# Design review of a minibinder against a DUF5615 domain-containing protein

The target is a DUF5615 domain-containing protein from Cystobacterineae.

Target sequence: MKLLVDENLSPRLAVRLHARGLEAAHIVHLGKAGLTDPELWRLAFGRSEVVVTTNVGDFIVLARDCELHAGIIAFRVAGLSAEEQWMHLEPVVDHVLQRQLDLTNKLVEVWAVGEFSVSDLPAP

Starting binder sequence: MKKYTEEEKEELLKKLTYEYVDESEAAEERLRKESGGEELRRKQREINKKYSKKHKKLVKKLKQ

A model of the two together, with the target as the first chain:
């Protein structure tokens, strides 16, 4: 699993993901601050990366026109500190790794620590 | 005109990554008490632009 972290999330997330043995990049670590959502989507698509974002609405729309994407992890709660962001993301990462889950064409929505859902995107 | 080994390039990029993380977290620690969180978000956008520019400059230097 390879992850692309949106610039609105903490760069510590990419560091922590890397410490877990995952390939991860933060948009600023790529020198690409200021990308629009379509530009971020295209970058993630070309790199086969799971998009990690707080603004899922735009990506749901973009994913509908896509036959294949690597997946989206979306925070459905706002105002999180860097530590809180990791507390919310880590259970998702643990689940994916333990289950060897493929996030291809999946949407993961994170509502609280340990409270997330996995659904198909686009819906079947 | 300096030549950098791949190891030197990685170390310089890693150093910049940690500088960015440290500055971002310092801003969060200082500003997260602010009501509404708008000052923190504004500062984080400023920091993101700063380090995106620094990253681009470093990559150019390392290609020479």
């Amino acid at each position: 699993m390879k992850l692309l972290v949106d610039e609105n999330l903490s760069p510590r997330l990419a560091v922590r993901l890397h410490a877990r043995g995952l390939e991860a990049a933060h948009i600023v670590h790529l020198g690409k601050a200021g990308l629009t959502d379509p530009e971020l989507w295209r970058l993630a698509f070309g790199r086969s990366e799971v998009v990690v974002t707080t603004n899922v609405g735009d990506f749901i729309v973009l994913a509908r026109d896509c036959e294949l994407h690597a997946g989206i992890i979306a925070f459905r709660v706002a105002g999180l500190s860097a530590e809180e962001q990791w507390m919310h993301l880590e259970p998702v990462v643990d689940h994916v790794l333990q289950r060897q889950l493929d996030l291809t064409n999946k949407l993961v929505e994170v509502w609280a620590v340990g409270e997330f859902s996995v659904s198909d995107l686009p819906a079947p | 005109m300096k030549k950098y080994t791949e190891e030197e390039k990685e170390e310089l990029l890693k150093k910049l990554t940690y500088e960015y993380v440290d500055e971002s977290e310092a801003a969060e620690e200082r500003l997260r008490k602010e009501s509404g969180g708008e000052e923190l978000r504004r500062k984080q956008r400023e920091i993101n632009k700063k380090y995106s520019k620094k990253h681009k400059k470093l990559v150019k230097k390392l290609k020479q």

All structures and binding outcomes described here are computed predictions, not measurements.

## Binder helix 1 and target H29

Trial 1 makes T17Y on binder helix 1, where the threonine rests against target H29. Against the starting design, T17Y is predicted to give a better binder. The tyrosine hydrogen-bonds to the backbone of target P11 and lies across P11, A14, V15, H26 and H29, while binder Y20 loses its contact with H29. The ring probably helps by covering surface that threonine cannot reach. This variant becomes the parent, the best design so far and the base for further substitutions.

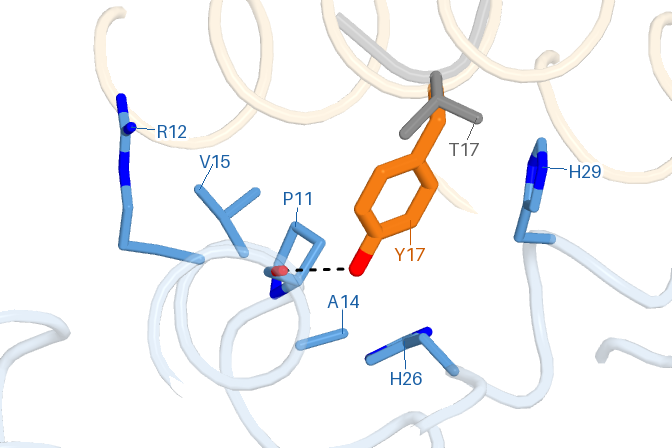
T17Y, with the old side chain in gray, the new one in orange, and target P11, R12, A14, V15, H26 and H29 in blue. The close-ups each come from a single predicted structure, whose polar contacts are dashed; the description keeps to bonds found in a majority of the models.

## The contacts at target V28 and S81

Trial 2 makes Y51N on helix 2, replacing a tyrosine that only grazes target V28. Predicted affinity after the substitution is sharply reduced. The variant cannot be placed on the target with confidence. So light a contact does not explain the loss; the ring may instead support the binder's own fold. Y51 stays.

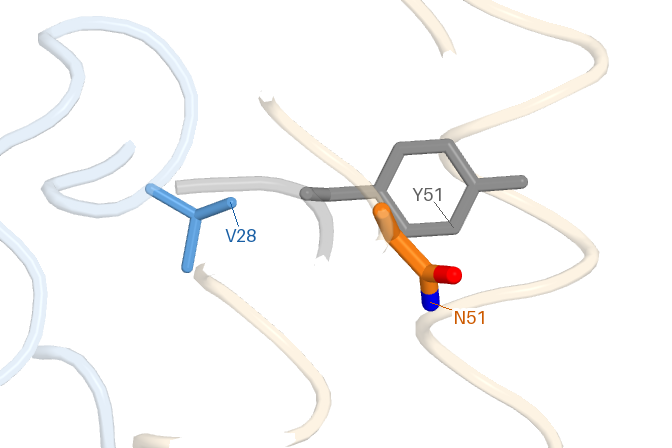
Y51N beside target V28.

Trial 3 makes R32Q on helix 1, where the parent's arginine leans on target S81. Swap in glutamine and the binder ends up weaker in the prediction. Q32 hardly reaches the serine, which suggests that arginine's length or charge is useful here. The parent keeps R32.

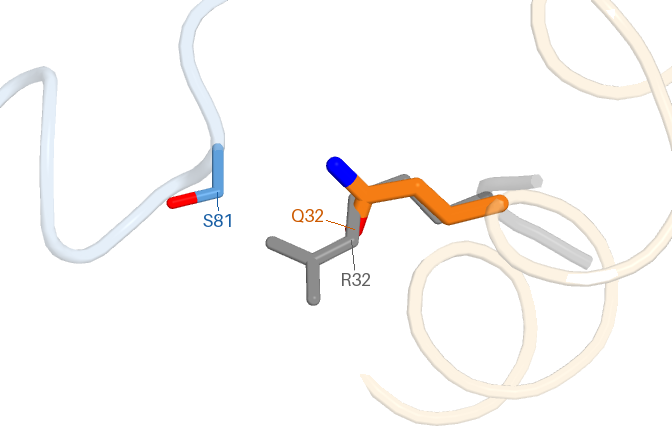
R32Q beside target S81.

## The surface around target P11 and H29

Trial 4 makes Y17Q+S24R. Binder Y17 spans the patch between target P11 and H29, and binder S24 touches P11. Relative to the parent, the pair is predicted to make a better binder. Q17 contacts only H29, while R24 keeps the P11 contact and hydrogen-bonds to the backbone of target E7 and L9. Some packing on target R12 and S81 is lost. The new bonds may outweigh these losses, but this trial cannot assign credit. Both substitutions carry forward.

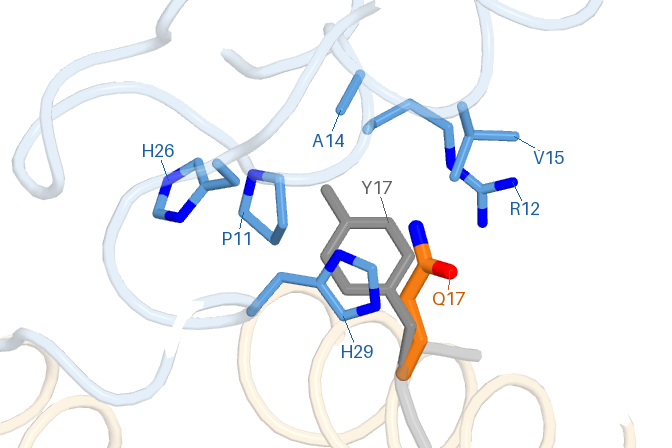
Y17Q with target P11, R12, A14, V15, H26 and H29.

Trial 5 makes Q17Y, returning tyrosine in place of a glutamine that touches only target H29. Modelled affinity after this reversal is reduced. The ring regains its broad packing and its bond to the backbone of target P11, so the contacts do not explain the drop. Glutamine suits this particular background better and remains in the parent.

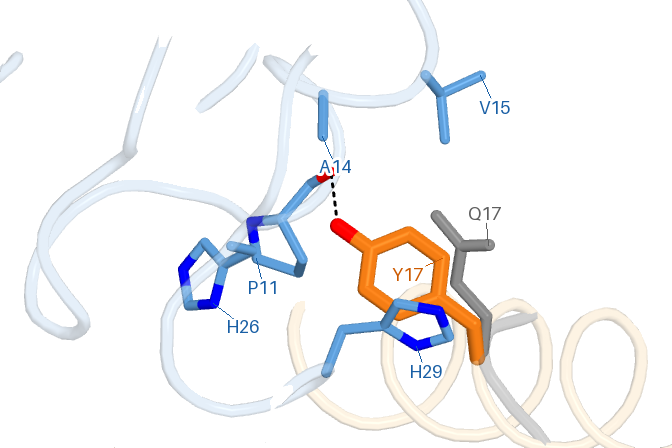
Q17Y with target P11, A14, V15, H26 and H29.

Trial 6 makes V59R on helix 2, where valine has no consistent contact with the target. With arginine swapped in, the binder is expected to end up stronger. R59 hydrogen-bonds to the backbone of target H29 and lies against L30. The longer side chain probably reaches a carbonyl exposed near the end of that target helix, a good partner for a positively charged donor. R59 joins the parent.

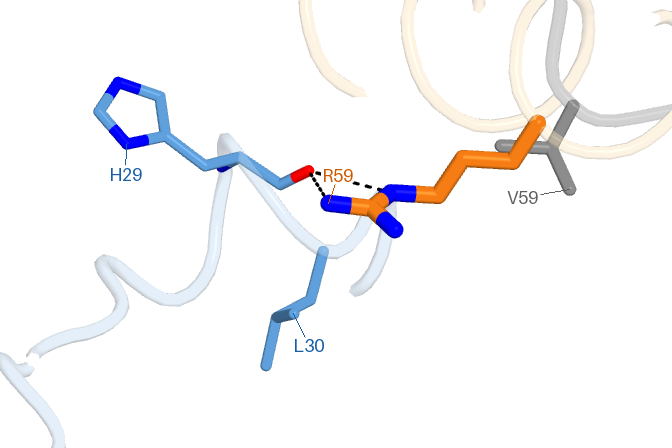
V59R near target H29 and L30.

Trial 7 makes R24S, removing an arginine that contacts target P11 and the backbone of E7 and L9. Compared with the parent, R24S is predicted to leave binding about the same. Serine keeps only the P11 contact. Elsewhere, binder E28 gains contacts with target S81 and A82, and binder R32 bonds to the backbone of target G79, which may compensate. The parent retains R24.

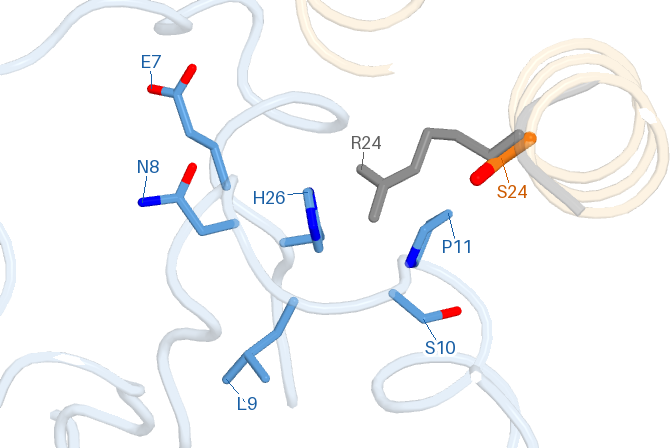
R24S with target E7, N8, L9, S10, P11 and H26.

## Target V15 and the G31 to A33 loop

Trial 8 makes Q17D+Y18V, at binder residues that touch target H29 and V15 respectively. Computed affinity after the pair is lower. D17 still meets H29, but V18 has no lasting contact with the target. Uncovering the hydrophobic V15 is a plausible cause, although the new negative charge could also contribute. Neither substitution is kept.

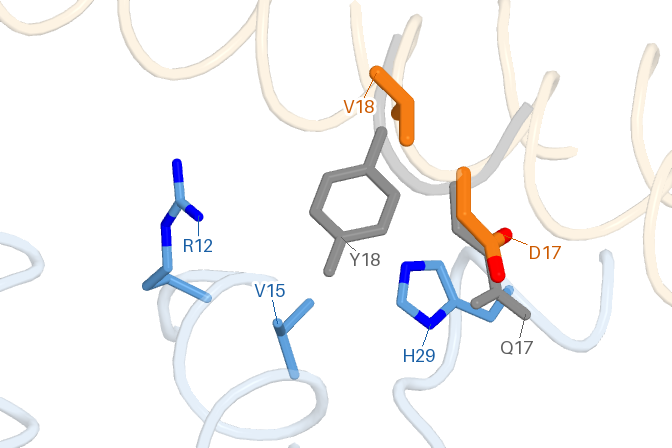
Q17D+Y18V with target R12, V15 and H29.

Trial 9 makes Y18R+Y20E. Binder Y18 covers target V15, and binder Y20 sits among target P11, H26, V28 and H29. Swap in both and the modelled binder ends up far weaker. R18 makes no stable contact, and E20 reaches only P11. Binder V21 also loses P11, and R24 loses its bond to target E7. Trading two rings for charged groups probably strips much of the packing from helix 1, though their shares cannot be separated. The parent stands.

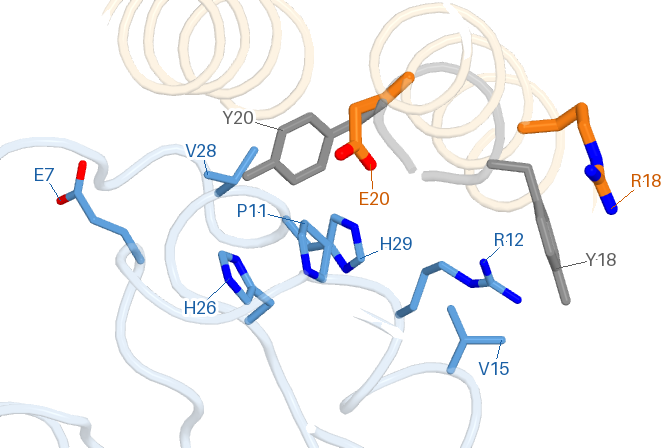
Y18R+Y20E with target E7, P11, R12, V15, H26, V28 and H29.

Trial 10 makes Y18M+S52A. Binder Y18 rests on target V15, while S52 on helix 2 hydrogen-bonds to the backbone of target G31, K32 and A33. Against the parent, the pair is predicted to leave binding essentially unchanged. Methionine preserves the V15 contact, and alanine fits against G31 and K32 without the hydrogen bonds. A long hydrophobic residue at 18 and a small one at 52 may be enough, unless opposing effects cancel. The pair is not adopted.

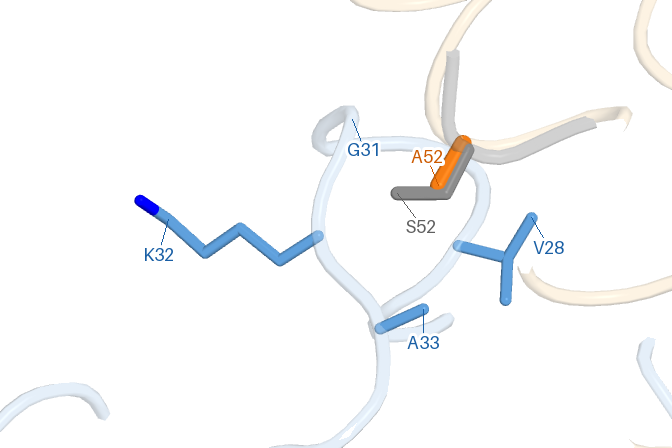
S52A with target V28, G31, K32 and A33.

## Target H29, L30 and R12

Trial 11 makes Q17Y, replacing the glutamine beside target H29 in a parent that now carries R59. Predicted affinity after the substitution is improved. Y17 bonds to the backbone of target P11 and covers P11, V15, H26 and H29. Binder H55 gains a hydrogen bond to H29 as Y20 loses touch with it, and binder E28 engages target S81 and A82.

The same substitution fares worse in trial 5, and the two parents differ only at position 59. R59 may therefore settle the binder around target H29 in a way that accommodates the ring. Y17 carries forward.

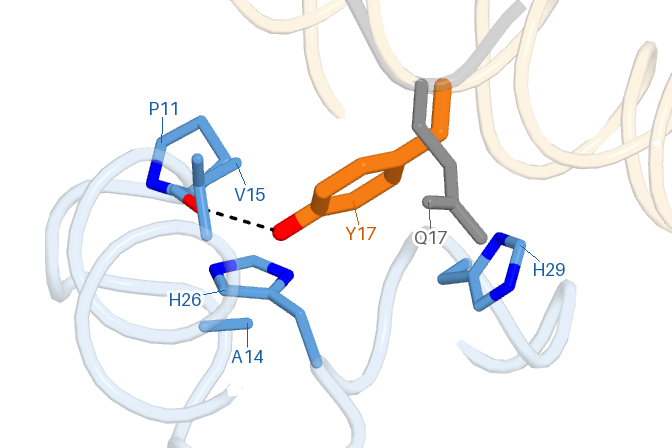
Q17Y among target P11, A14, V15, H26 and H29.

Trial 12 makes E25A+Y51V. Binder E25 forms a salt bridge with target R12, and Y51 brushes target V28. With both swapped in, the binder is predicted to end up much weaker. No reliable bound arrangement emerges, so the new contacts are unknown. Alanine cannot form the salt bridge, but trial 2 suggests that losing Y51 could be enough by itself. The parent keeps both residues.

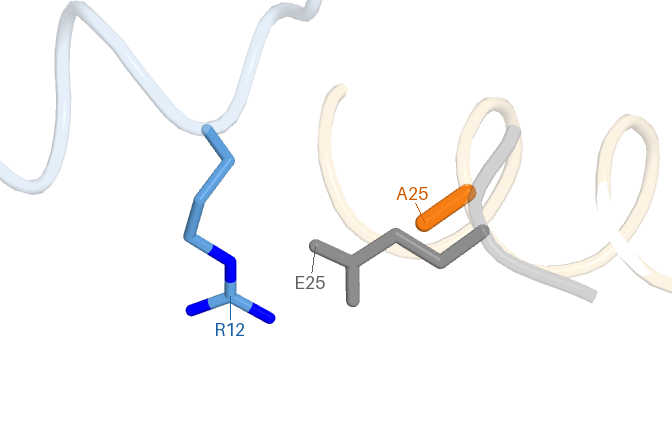
E25A near target R12, with the variant laid onto the parent's pose.

Trial 13 makes R59Q, replacing the arginine that bonds to the backbone of target H29 and lies along L30. Set against the parent, R59Q is predicted to yield a poorer binder. Glutamine only skims those two residues. It can donate hydrogen bonds, but it is neutral and probably too short to bridge this gap. R59 stays.

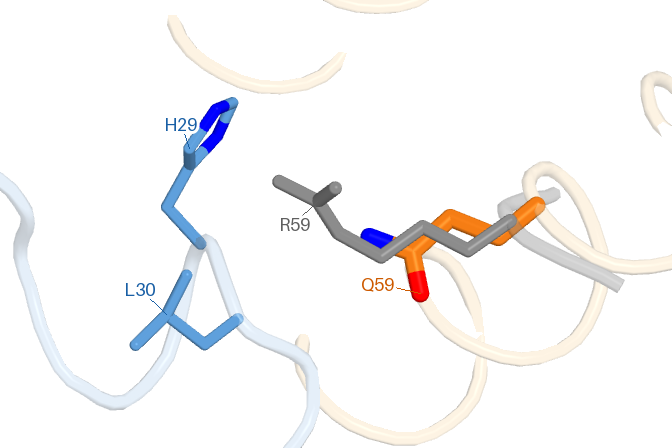
R59Q near target H29 and L30.

Trial 14 makes R59W, changing the same arginine at target H29 and L30. Computed affinity after this substitution is about unchanged. Tryptophan keeps the backbone bond and rests on H29 instead of L30. Binder L13 gains a contact with H29, while binder H55 loses its hydrogen bond to it. Across valine, glutamine, arginine and tryptophan, reach combined with a donor seems to matter more than charge. The parent still carries R59.

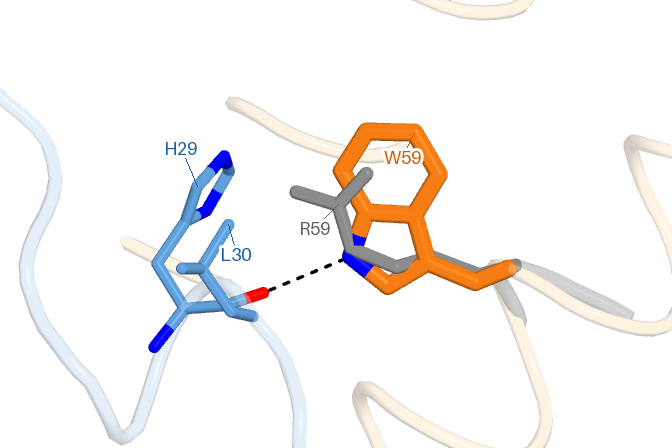
R59W near target H29 and L30.

Trial 15 makes Y17L+Y20H. Between them, these binder tyrosines cover target P11, V15, H26, V28 and H29. Swap in the pair and the design is expected to bind much like the parent. L17 touches only H29, whereas H20 contacts P11, V28 and H29 and hydrogen-bonds to the last. Binder H55 rearranges its contacts with V28 and H29, and binder V21 meets target R12. These gains may offset the lost ring coverage. Both tyrosines stay.

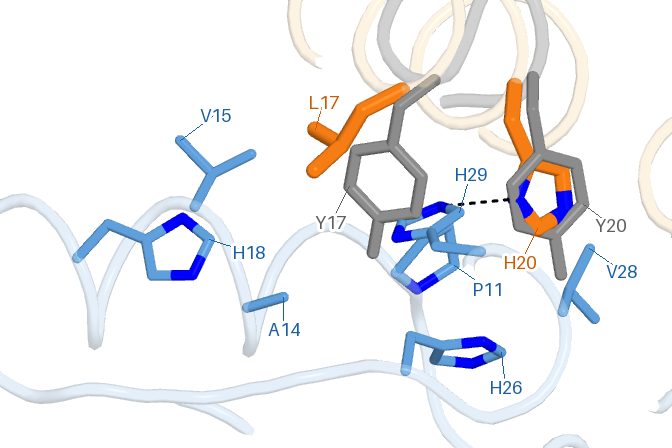
Y17L+Y20H with target P11, A14, V15, H18, H26, V28 and H29.

## Binder helix 2 and target E7

Trial 16 makes K63S near the binder's C terminus, where lysine has no persistent target contact. Against the parent, K63S is predicted to leave binding much as it is. Serine does not engage the target either, so the position appears to lie outside the interface. The substitution is not carried forward.

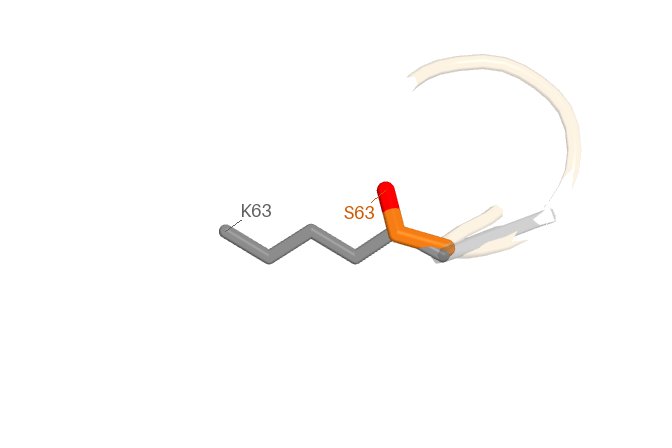
K63S, with no target residue close enough to be drawn.

Trial 17 makes Y20F+N48D. Binder Y20 lies against target P11, H26 and V28, while binder N48 touches V28 and hydrogen-bonds to the backbone of target E7. Modelled affinity after the pair is reduced. Phenylalanine keeps the ring's contacts, but D48 loses the hydrogen bond and brings a negative charge close to the acidic E7. That makes N48D the likelier cause, although it is not tested alone. The parent is retained.

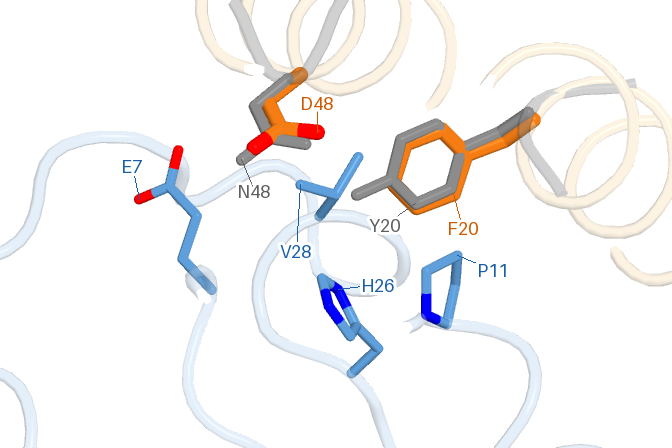
Y20F+N48D with target E7, P11, H26 and V28.

## The whole interface

The highest-ranked design in the series is the variant from trial 11. It differs from the start by T17Y+S24R+V59R, has a confidently modelled interface, and is predicted to bind far better.

Final binder sequence: MKKYTEEEKEELLKKLYYEYVDEREAAEERLRKESGGEELRRKQREINKKYSKKHKKLRKKLKQ

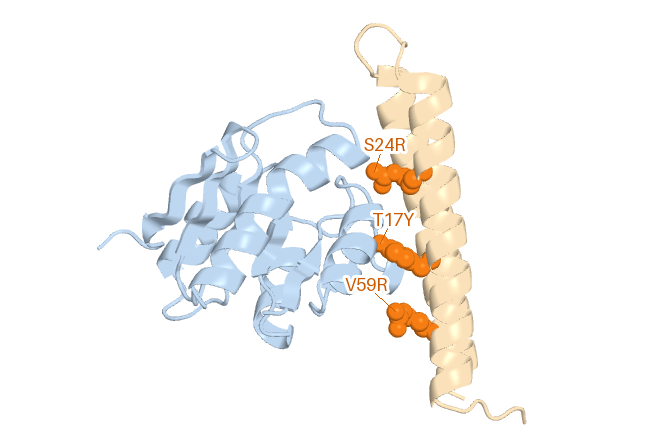
The final complex, with the target in pale blue, the binder in pale orange and the side chains that differ from the start as orange spheres.

On helix 1, the predictions favor uncharged, mostly bulky side chains at binder positions 17, 18 and 20, covering target P11, V15, H26, V28 and H29. Position 17 depends on context: tyrosine outranks threonine in the starting design, but alongside R24 it outranks glutamine only when R59 is present. M18, L17 and H20 are tolerated within the pairs tested. Further along, arginine is preferred to glutamine at 32, while position 24 accepts arginine or serine. Binder E25 pairs with target R12, though its separate value is untested.

On helix 2, the predictions favor a large hydrogen-bond donor at 59, either arginine or tryptophan, that reaches the backbone of target H29 beside binder H55. They also favor tyrosine at 51 despite its slight contact. Less certainly, they support a neutral donor at 48 and a small residue at 52.

The changes to avoid, on these predictions, are replacing Y51 with a small residue and shortening position 59 to valine or glutamine. The paired trials also caution against valine or arginine at 18, and against acidic residues at 17, 20 or 48, the last of which sits next to target E7.